# A helical minibinder for the toxin CcdB

The target is the bacterial toxin CcdB: MNRFDVVRNGDSASQRRVPYLLIVQSELLADFPTHVVVPLIRQKGVGSTPASLLNPRFDIENETLVMFTQQLAGLPKRYLGKLVCNLEAQRNTIVRALDFLFDGI

The starting design is a 76-residue minibinder: SLLEKVEKDLGELPEEQRKIAEEYLDKVFKAAKKIGMPVGKALSTGRILIKLGKYHPEQFEDSAQLTIDEFKDEAN

Backbone model:
Amino acid sequence: MNRFDVVRNGDSASQRRVPYLLIVQSELLADFPTHVVVPLIRQKGVGSTPASLLNPRFDIENETLVMFTQQLAGLPKRYLGKLVCNLEAQRNTIVRALDFLFDGI
Amino acid sequence: SLLEKVEKDLGELPEEQRKIAEEYLDKVFKAAKKIGMPVGKALSTGRILIKLGKYHPEQFEDSAQLTIDEFKDEAN
Repeated sequence: MNRFDVVRNGDSASQRRVPYLLIVQSELLADFPTHVVVPLIRQKGVGSTPASLLNPRFDIENETLVMFTQQLAGLPKRYLGKLVCNLEAQRNTIVRALDFLFDGI
Repeated sequence: SLLEKVEKDLGELPEEQRKIAEEYLDKVFKAAKKIGMPVGKALSTGRILIKLGKYHPEQFEDSAQLTIDEFKDEAN
């Protein structure tokens, strides 16, 4: 598991609501029993906003997903499903959201 | 207490923004309660949104509404 990997949600109870998980922890922690992730949820409603600091959007498998940063969580590694893509190219956008979450600037 | 911190953060907003934030946060907290979210997590979520409204008021309603909608979707 690398930082900014997007994986399928392996938790059957939530996978319809939360189709993907974004890995936000360092690869150095890959052997830890839990991983720090942010849910990627489907964009709802018409006229969604432009660039959002806290809740940026990404196109994944021809779908617009929202990084639901306020629900960052540690999940058991077994809930991390198949690798879909990696969002390293969007690092600055993701890190800005995390910085706001942690620092409240 | 965490509730006192939420109230302090709301008090730091201009009156118009505070009224908007209070309206949205009422919906956030009601939706969080319906899904059984621990009170501390719900109040901390509220603080995140209030701080967003303080420093980036133009983005507040989007993130607050996303939060409301996602909590309501989890309840269903």

The site on CcdB combines nonpolar residues, including Leu54, Phe68, Phe100 and Ile105, with polar ones such as Arg17, Asn55, Arg57 and Gln70. The binder meets it through helix 3, helix 4 and the loop between them.

All structures and outcomes here come from computation, with no experimental measurement behind them. Each step mutates the baseline, meaning the best design so far, and is compared with it.

## The two ends of helix 4

Step 1 combines Gln59 to Ser with Phe71 to Tyr. Binder Gln59 rests against target Ser52 and Leu53 and hydrogen-bonds to the latter's backbone, while binder Phe71 lies against target Phe68 and Gln71. The pair is predicted to be advantageous and enters the baseline.

Serine keeps the hydrogen bond, but tyrosine only grazes target Gln71. Binder His56 gains contact with target Phe100, while binder Ile48, Thr67 and Glu70 lose some packing. The interface may settle differently, though neither mutation can be credited alone.

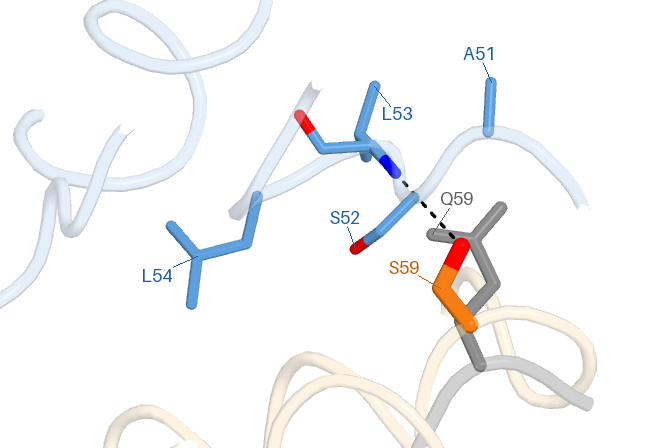
Gln59 to Ser beside target Ala51 through Leu54, with the old side chain gray, the new one orange and target residues blue. In every panel, a dashed line is a polar contact in that particular model; the description keeps to bonds found in a majority of the models.

## Helix 3 and the target's C-terminal region

Step 2 changes Tyr55 to Lys, replacing a ring that lies against target Gly104 and Ile105. The variant is far inferior by the score. Lysine contacts target Phe100 instead, and binder Leu66 loses target Ile41 and Phe68. A flexible, charged chain is probably a poor substitute for the ring's broad surface.

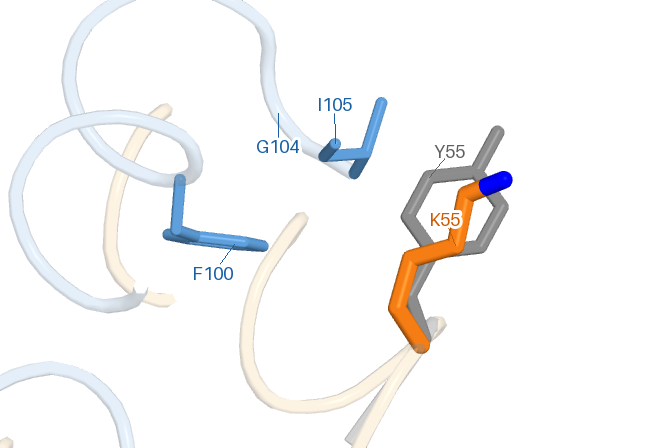
Tyr55 to Lys, with target Phe100, Gly104 and Ile105.

In step 3, Leu52 to Pro alters a residue nestled against target Leu54 and Phe100. By the model, this design is much less likely to bind. No reliable complex emerges, plausibly because proline both removes leucine's reach and interrupts the helix's backbone hydrogen bonds.

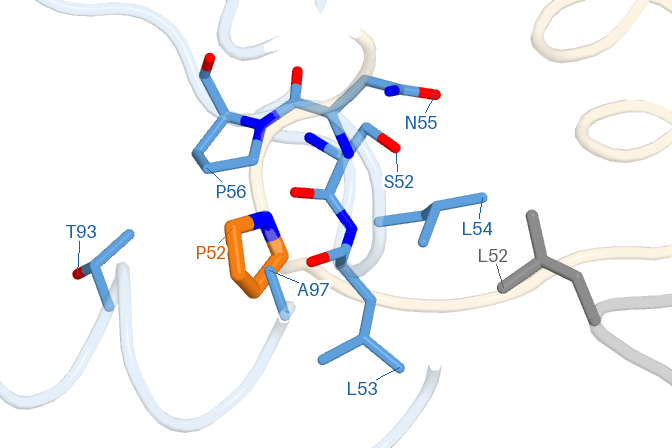
Leu52 to Pro, with target Ser52 through Pro56, Thr93 and Ala97.

Step 4, Tyr55 to Arg, returns to the contact with target Gly104 and Ile105. It is predicted to be damaging. Arginine only brushes those residues, which suggests that it covers them less well than an aromatic ring does. A new hydrogen bond from binder Tyr71 to target Gln71 does not make up the difference.

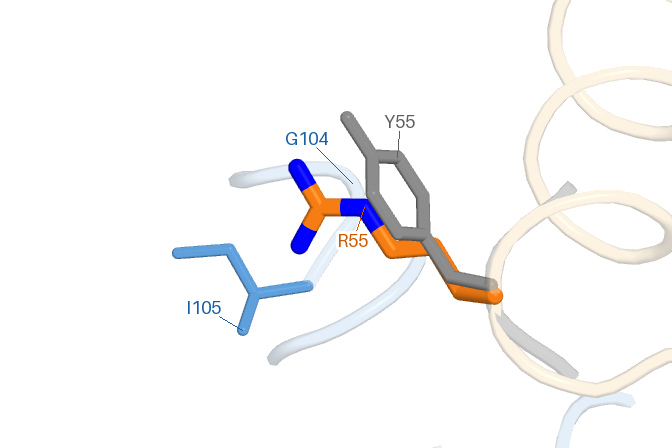
Tyr55 to Arg, with target Gly104 and Ile105.

Step 5 makes the mutation Leu52 to Phe, again facing target Leu54 and Phe100. The result is far inferior by the score, and the binder cannot be placed with confidence. Both side chains are hydrophobic, so size or shape probably matters here.

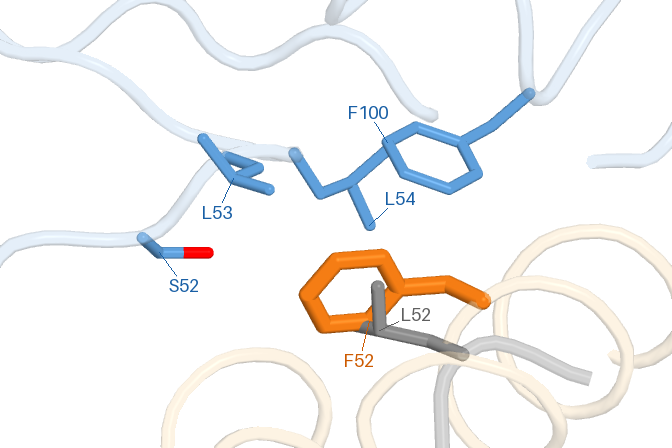
Leu52 to Phe, with target Ser52, Leu53, Leu54 and Phe100.

## Along helix 4

Step 6 is Leu66 to Val, shortening a side chain that touches target Ile41, Asn55, Val66 and Phe68. The mutation is predicted to be severely damaging and leaves the binding geometry uncertain. In this particular baseline, the helix may depend on leucine's reach across those residues.

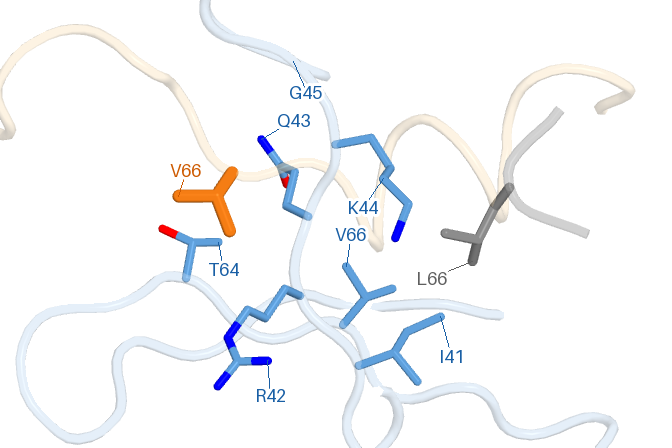
Leu66 to Val, with target Ile41 through Gly45, Thr64 and Val66.

Step 7 pairs Leu66 to Phe, at that same patch, with Glu74 to Gln, at a salt bridge to target Arg17. By the model, the variant is less likely to bind. Phenylalanine loses target Ile41 but keeps the other neighbors. Glutamine still touches target Arg17 without the salt bridge, and binder Glu70 loses its own bridge to that arginine. Either altered packing or lost charge pairing could be responsible.

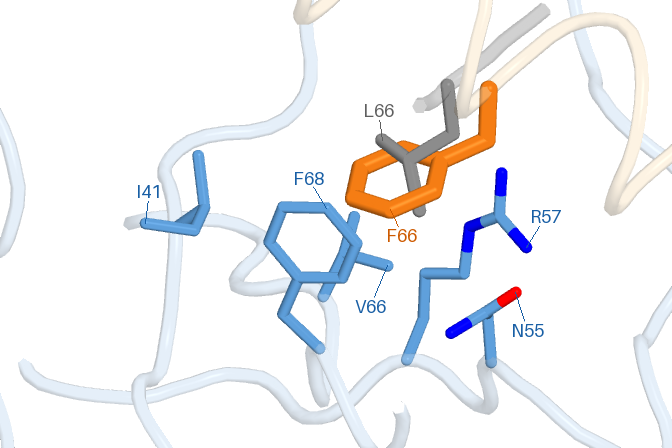
Leu66 to Phe, with target Ile41, Asn55, Arg57, Val66 and Phe68.

Step 8, Asp69 to Asn, neutralizes a residue in faint contact with target Lys44. The design is superior by the score and becomes the baseline.

Asparagine itself only skims target Gln43. Elsewhere, hydrogen bonds appear between binder His56 and the backbone of target Ile105, and between the backbone of binder Leu66 and target Gln43. That leucine releases target Ile41 and Phe68, and binder Asp73 loses its salt bridge to target Lys44. The benefit therefore seems indirect, perhaps reflecting a small change in how the helix sits.

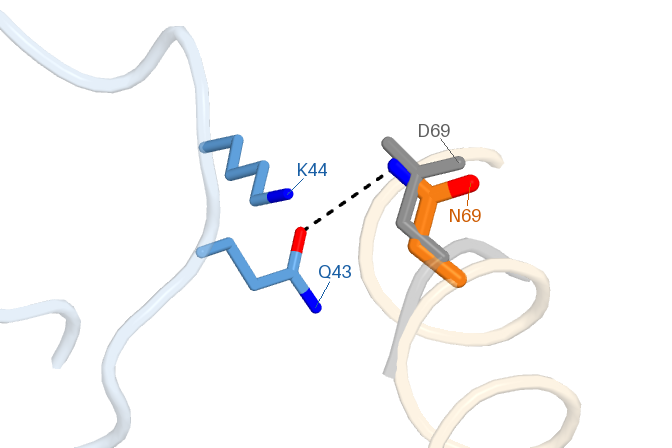
Asp69 to Asn, with target Gln43 and Lys44.

Step 9 changes the new Asn69 to Phe, at its light contact with target Gln43. The predicted damage is large, and no dependable arrangement of the chains is found. There may be little room for a bulky ring, even where the existing contact is faint.

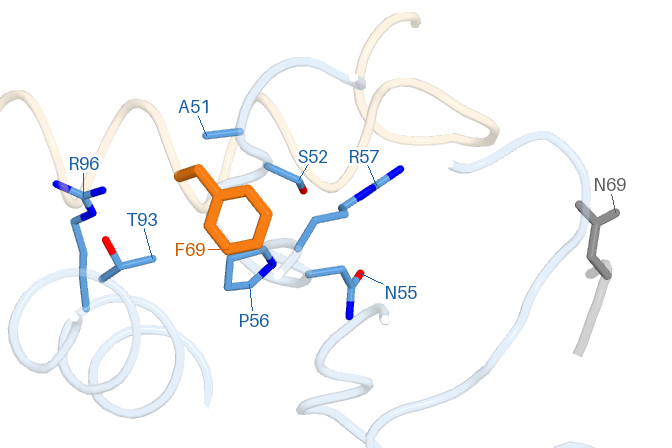
Asn69 to Phe, with target residues including Ser52, Asn55, Arg57 and Arg96.

## Around target Gln70 and Phe68

In step 10, Ile48 to Lys replaces a residue that lightly touches target Leu54, Gln70, Phe100 and Leu101. The model finds this variant much less likely to bind and gives it no trustworthy placement. Putting a charge among mostly nonpolar neighbors is a likely cost.

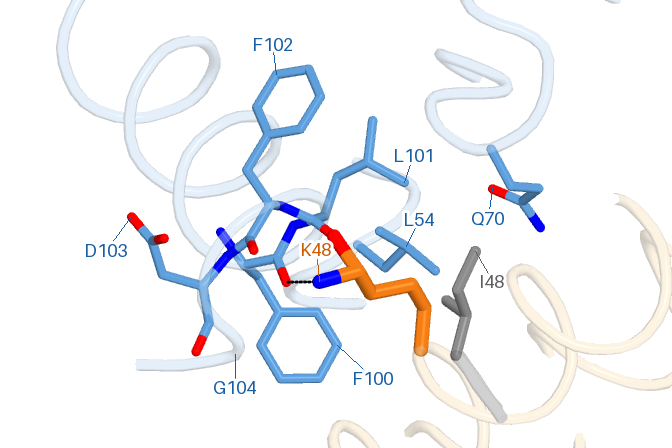
Ile48 to Lys, with target Leu54, Gln70 and Phe100 through Gly104.

Step 11 changes Thr67 to Tyr, at a hydrogen bond to target Gln70. The design is far inferior by the score, with its docking unresolved. Tyrosine also carries a hydroxyl, but much farther from the backbone, so it probably cannot reproduce threonine's geometry.

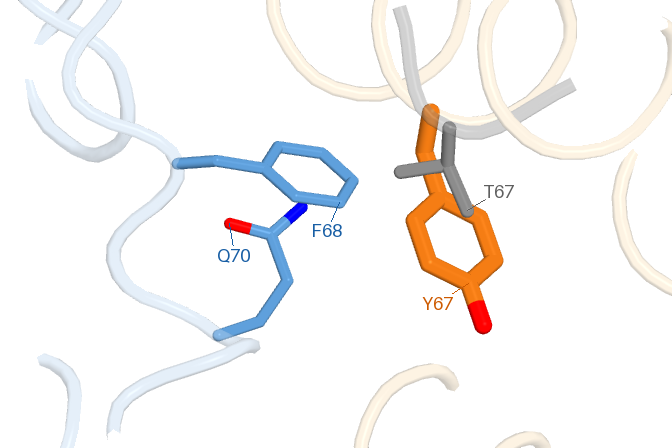
Thr67 to Tyr, with target Phe68 and Gln70.

Step 12 repeats Leu66 to Val. The leucine now contacts target Asn55 and Val66, and its backbone hydrogen-bonds to target Gln43. The mutation is predicted to be advantageous and is carried forward. Valine preserves those contacts and adds target Phe68, which binder Thr67 also regains.

The only sequence difference from the variant in step 6 is binder Asn69 in place of Asp. That change may seat the helix so that a shorter side chain fits. The same mutation can thus have opposite predicted effects in two nearly identical designs.

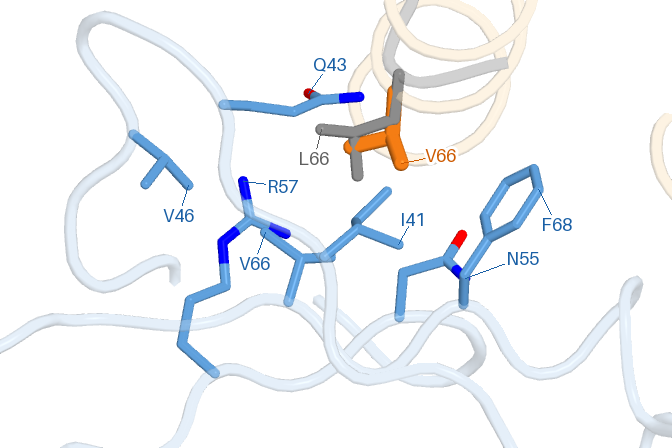
Leu66 to Val, with target residues including Gln43, Asn55, Val66 and Phe68.

## The contact face of helix 3

Step 13, Leu52 to Ile, rearranges the side chain that meets target Leu54 and Phe100. It is predicted to be severely damaging, and no convincing complex forms in the model. Because the two residues are isomers, branching near the backbone is a likelier cause than size.

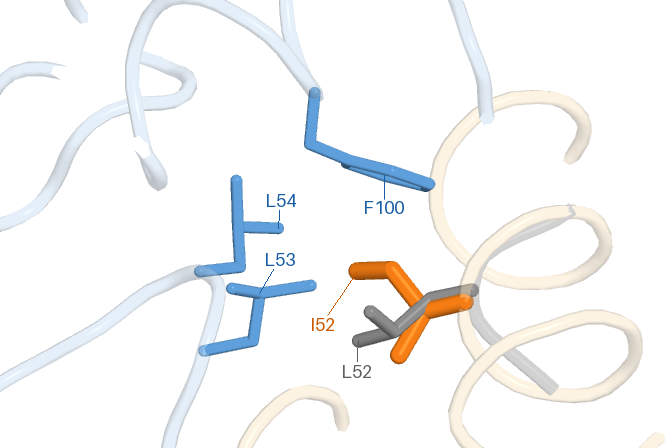
Leu52 to Ile, with target Leu53, Leu54 and Phe100.

Step 14 changes Tyr55 to Ile, where the ring currently rests on target Ile105. By the score, the variant is far inferior. The binder shifts, isoleucine meets target Leu101 and Phe102, and binder His56 loses target Phe100. Hydrophobic character alone apparently cannot replace tyrosine's shape and reach.

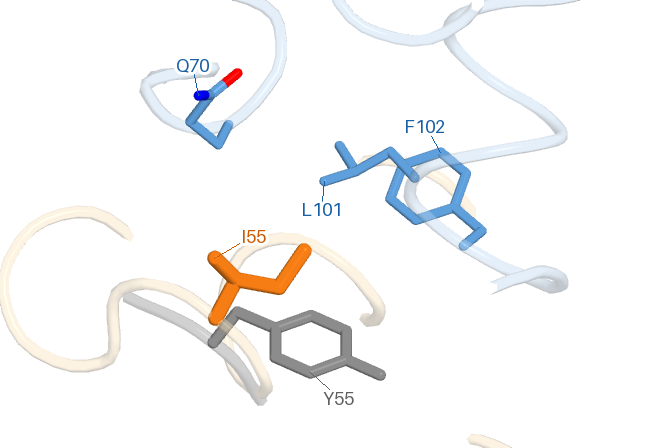
Tyr55 to Ile, with target Gln70, Leu101 and Phe102.

Step 15 joins Leu52 to Phe with the helix 4 mutation Glu74 to Leu. The original leucine contacts target Leu54 and Phe100, and the glutamate lies against target Arg17. This design is much less likely to bind, by the model, and its orientation is uncertain. The result agrees with step 5, although the effect of the second mutation cannot be separated.

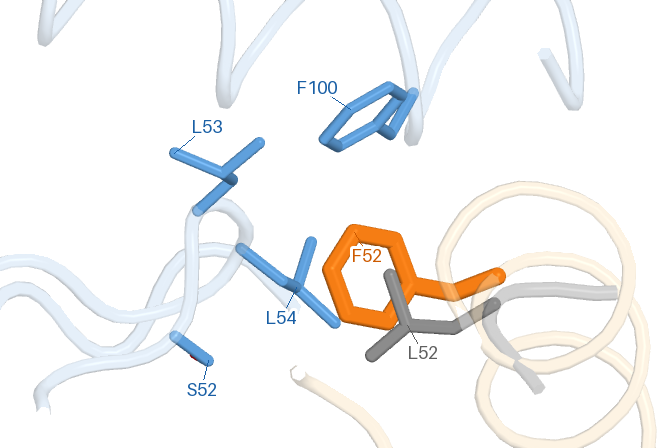
Leu52 to Phe, with target Ser52 through Leu54 and Phe100.

In step 16, Lys41 to Thr shortens a residue that just reaches target Gln71. The mutation is predicted to be highly damaging. Threonine makes no lasting target contact, and the binder moves on the site. The loss of so faint a contact does not explain so large an effect.

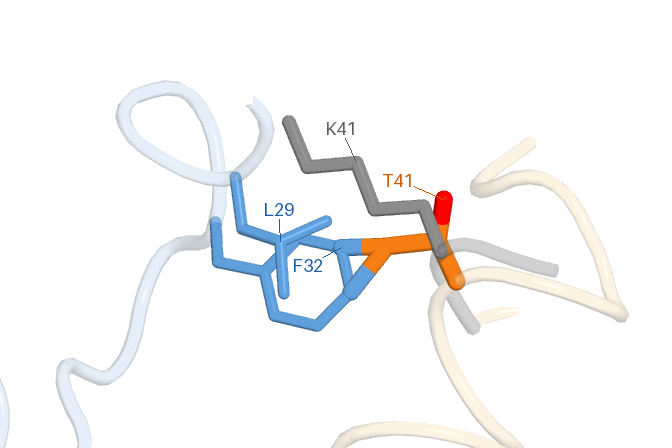
Lys41 to Thr, with target Leu29 and Phe32.

## The salt bridges of helix 4

Step 17 combines Asn69 to Ser with Glu70 to Asp. The asparagine grazes target Gln43, while the glutamate forms a salt bridge with target Arg17 and lies along target Ile41 and Phe68. The variant is far inferior by the score and has no well-defined binding mode. Aspartate may be too short to do both jobs, but serine could also contribute.

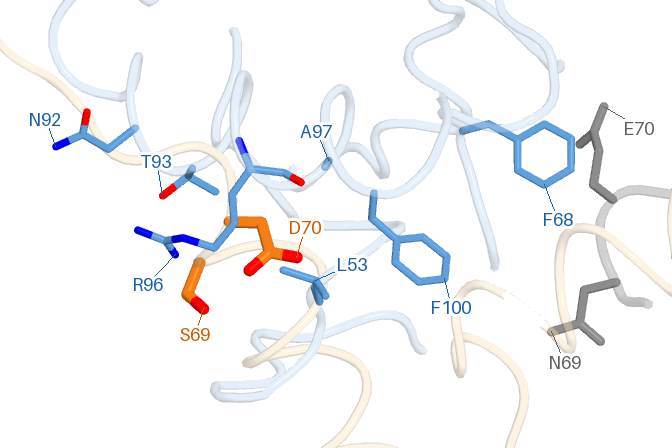
Asn69 to Ser and Glu70 to Asp, with target residues including Leu53, Phe68, Arg96 and Phe100.

Step 18 pairs Asp62 to His with Val66 to Gln. The aspartate hydrogen-bonds to target Ser52 and forms a salt bridge with target Arg57. The valine touches target Asn55, Val66 and Phe68, with a backbone hydrogen bond to target Gln43. Together the mutations are predicted to be severely damaging, leaving no reliable structure for the complex. The lost negative charge, the longer polar chain at a packing position, or both may be responsible.

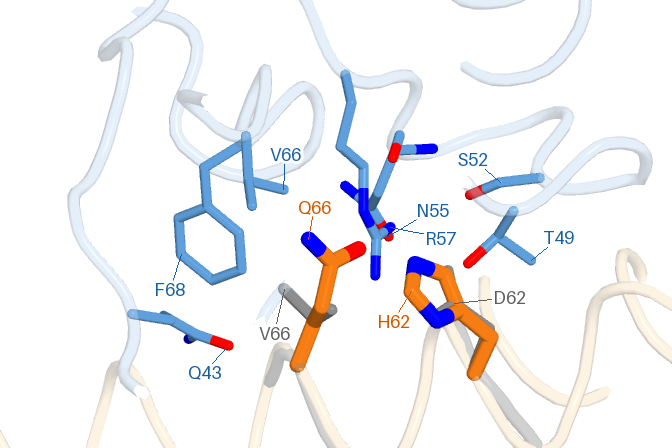
Asp62 to His and Val66 to Gln, with target residues including Ser52, Asn55, Arg57, Val66 and Phe68.

## The whole interface

The best design is the baseline established in step 12: SLLEKVEKDLGELPEEQRKIAEEYLDKVFKAAKKIGMPVGKALSTGRILIKLGKYHPESFEDSAQVTINEYKDEAN

It carries Gln59 to Ser, Leu66 to Val, Asp69 to Asn and Phe71 to Tyr. By the score it is far superior to the start, and its interface is predicted with confidence.

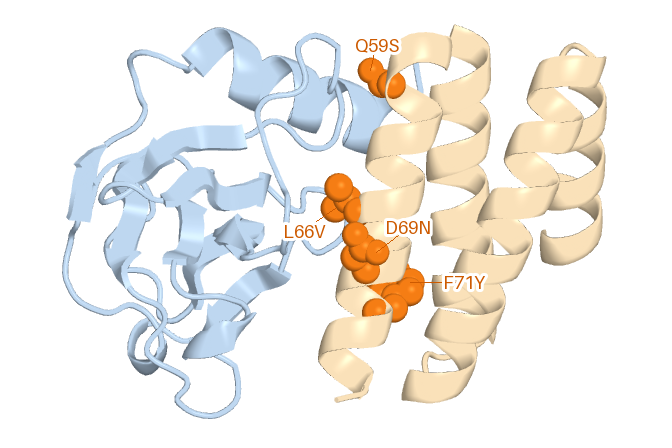
The final complex, with the target pale blue, the binder pale orange and side chains that differ from the start shown as orange spheres.

On binder helix 3, the predictions favor leucine at 52 against target Leu54 and Phe100, and tyrosine at 55 against target Ile105. They also favor keeping binder Lys41 and Ile48, although each was tested with only one replacement. In the adjoining loop, binder His56 covers target Leu53 and Phe100.

On helix 4, they favor compact valine at 66 against target Val66 and Phe68, when accompanied by neutral asparagine at 69. The preferred design uses small hydroxyl-bearing residues for hydrogen bonds: binder Ser59 to the target backbone, Ser63 to target Asn55 and Thr67 to target Gln70. Its acidic Asp62 and Glu70 pair with target Arg57 and Arg17, respectively, though neither was mutated alone.

The predictions argue against reshaping the binder's leucine at 52, placing positive charge at 48 or 55, trading the ring at 55 for isoleucine, or adding large rings at 67 or 69.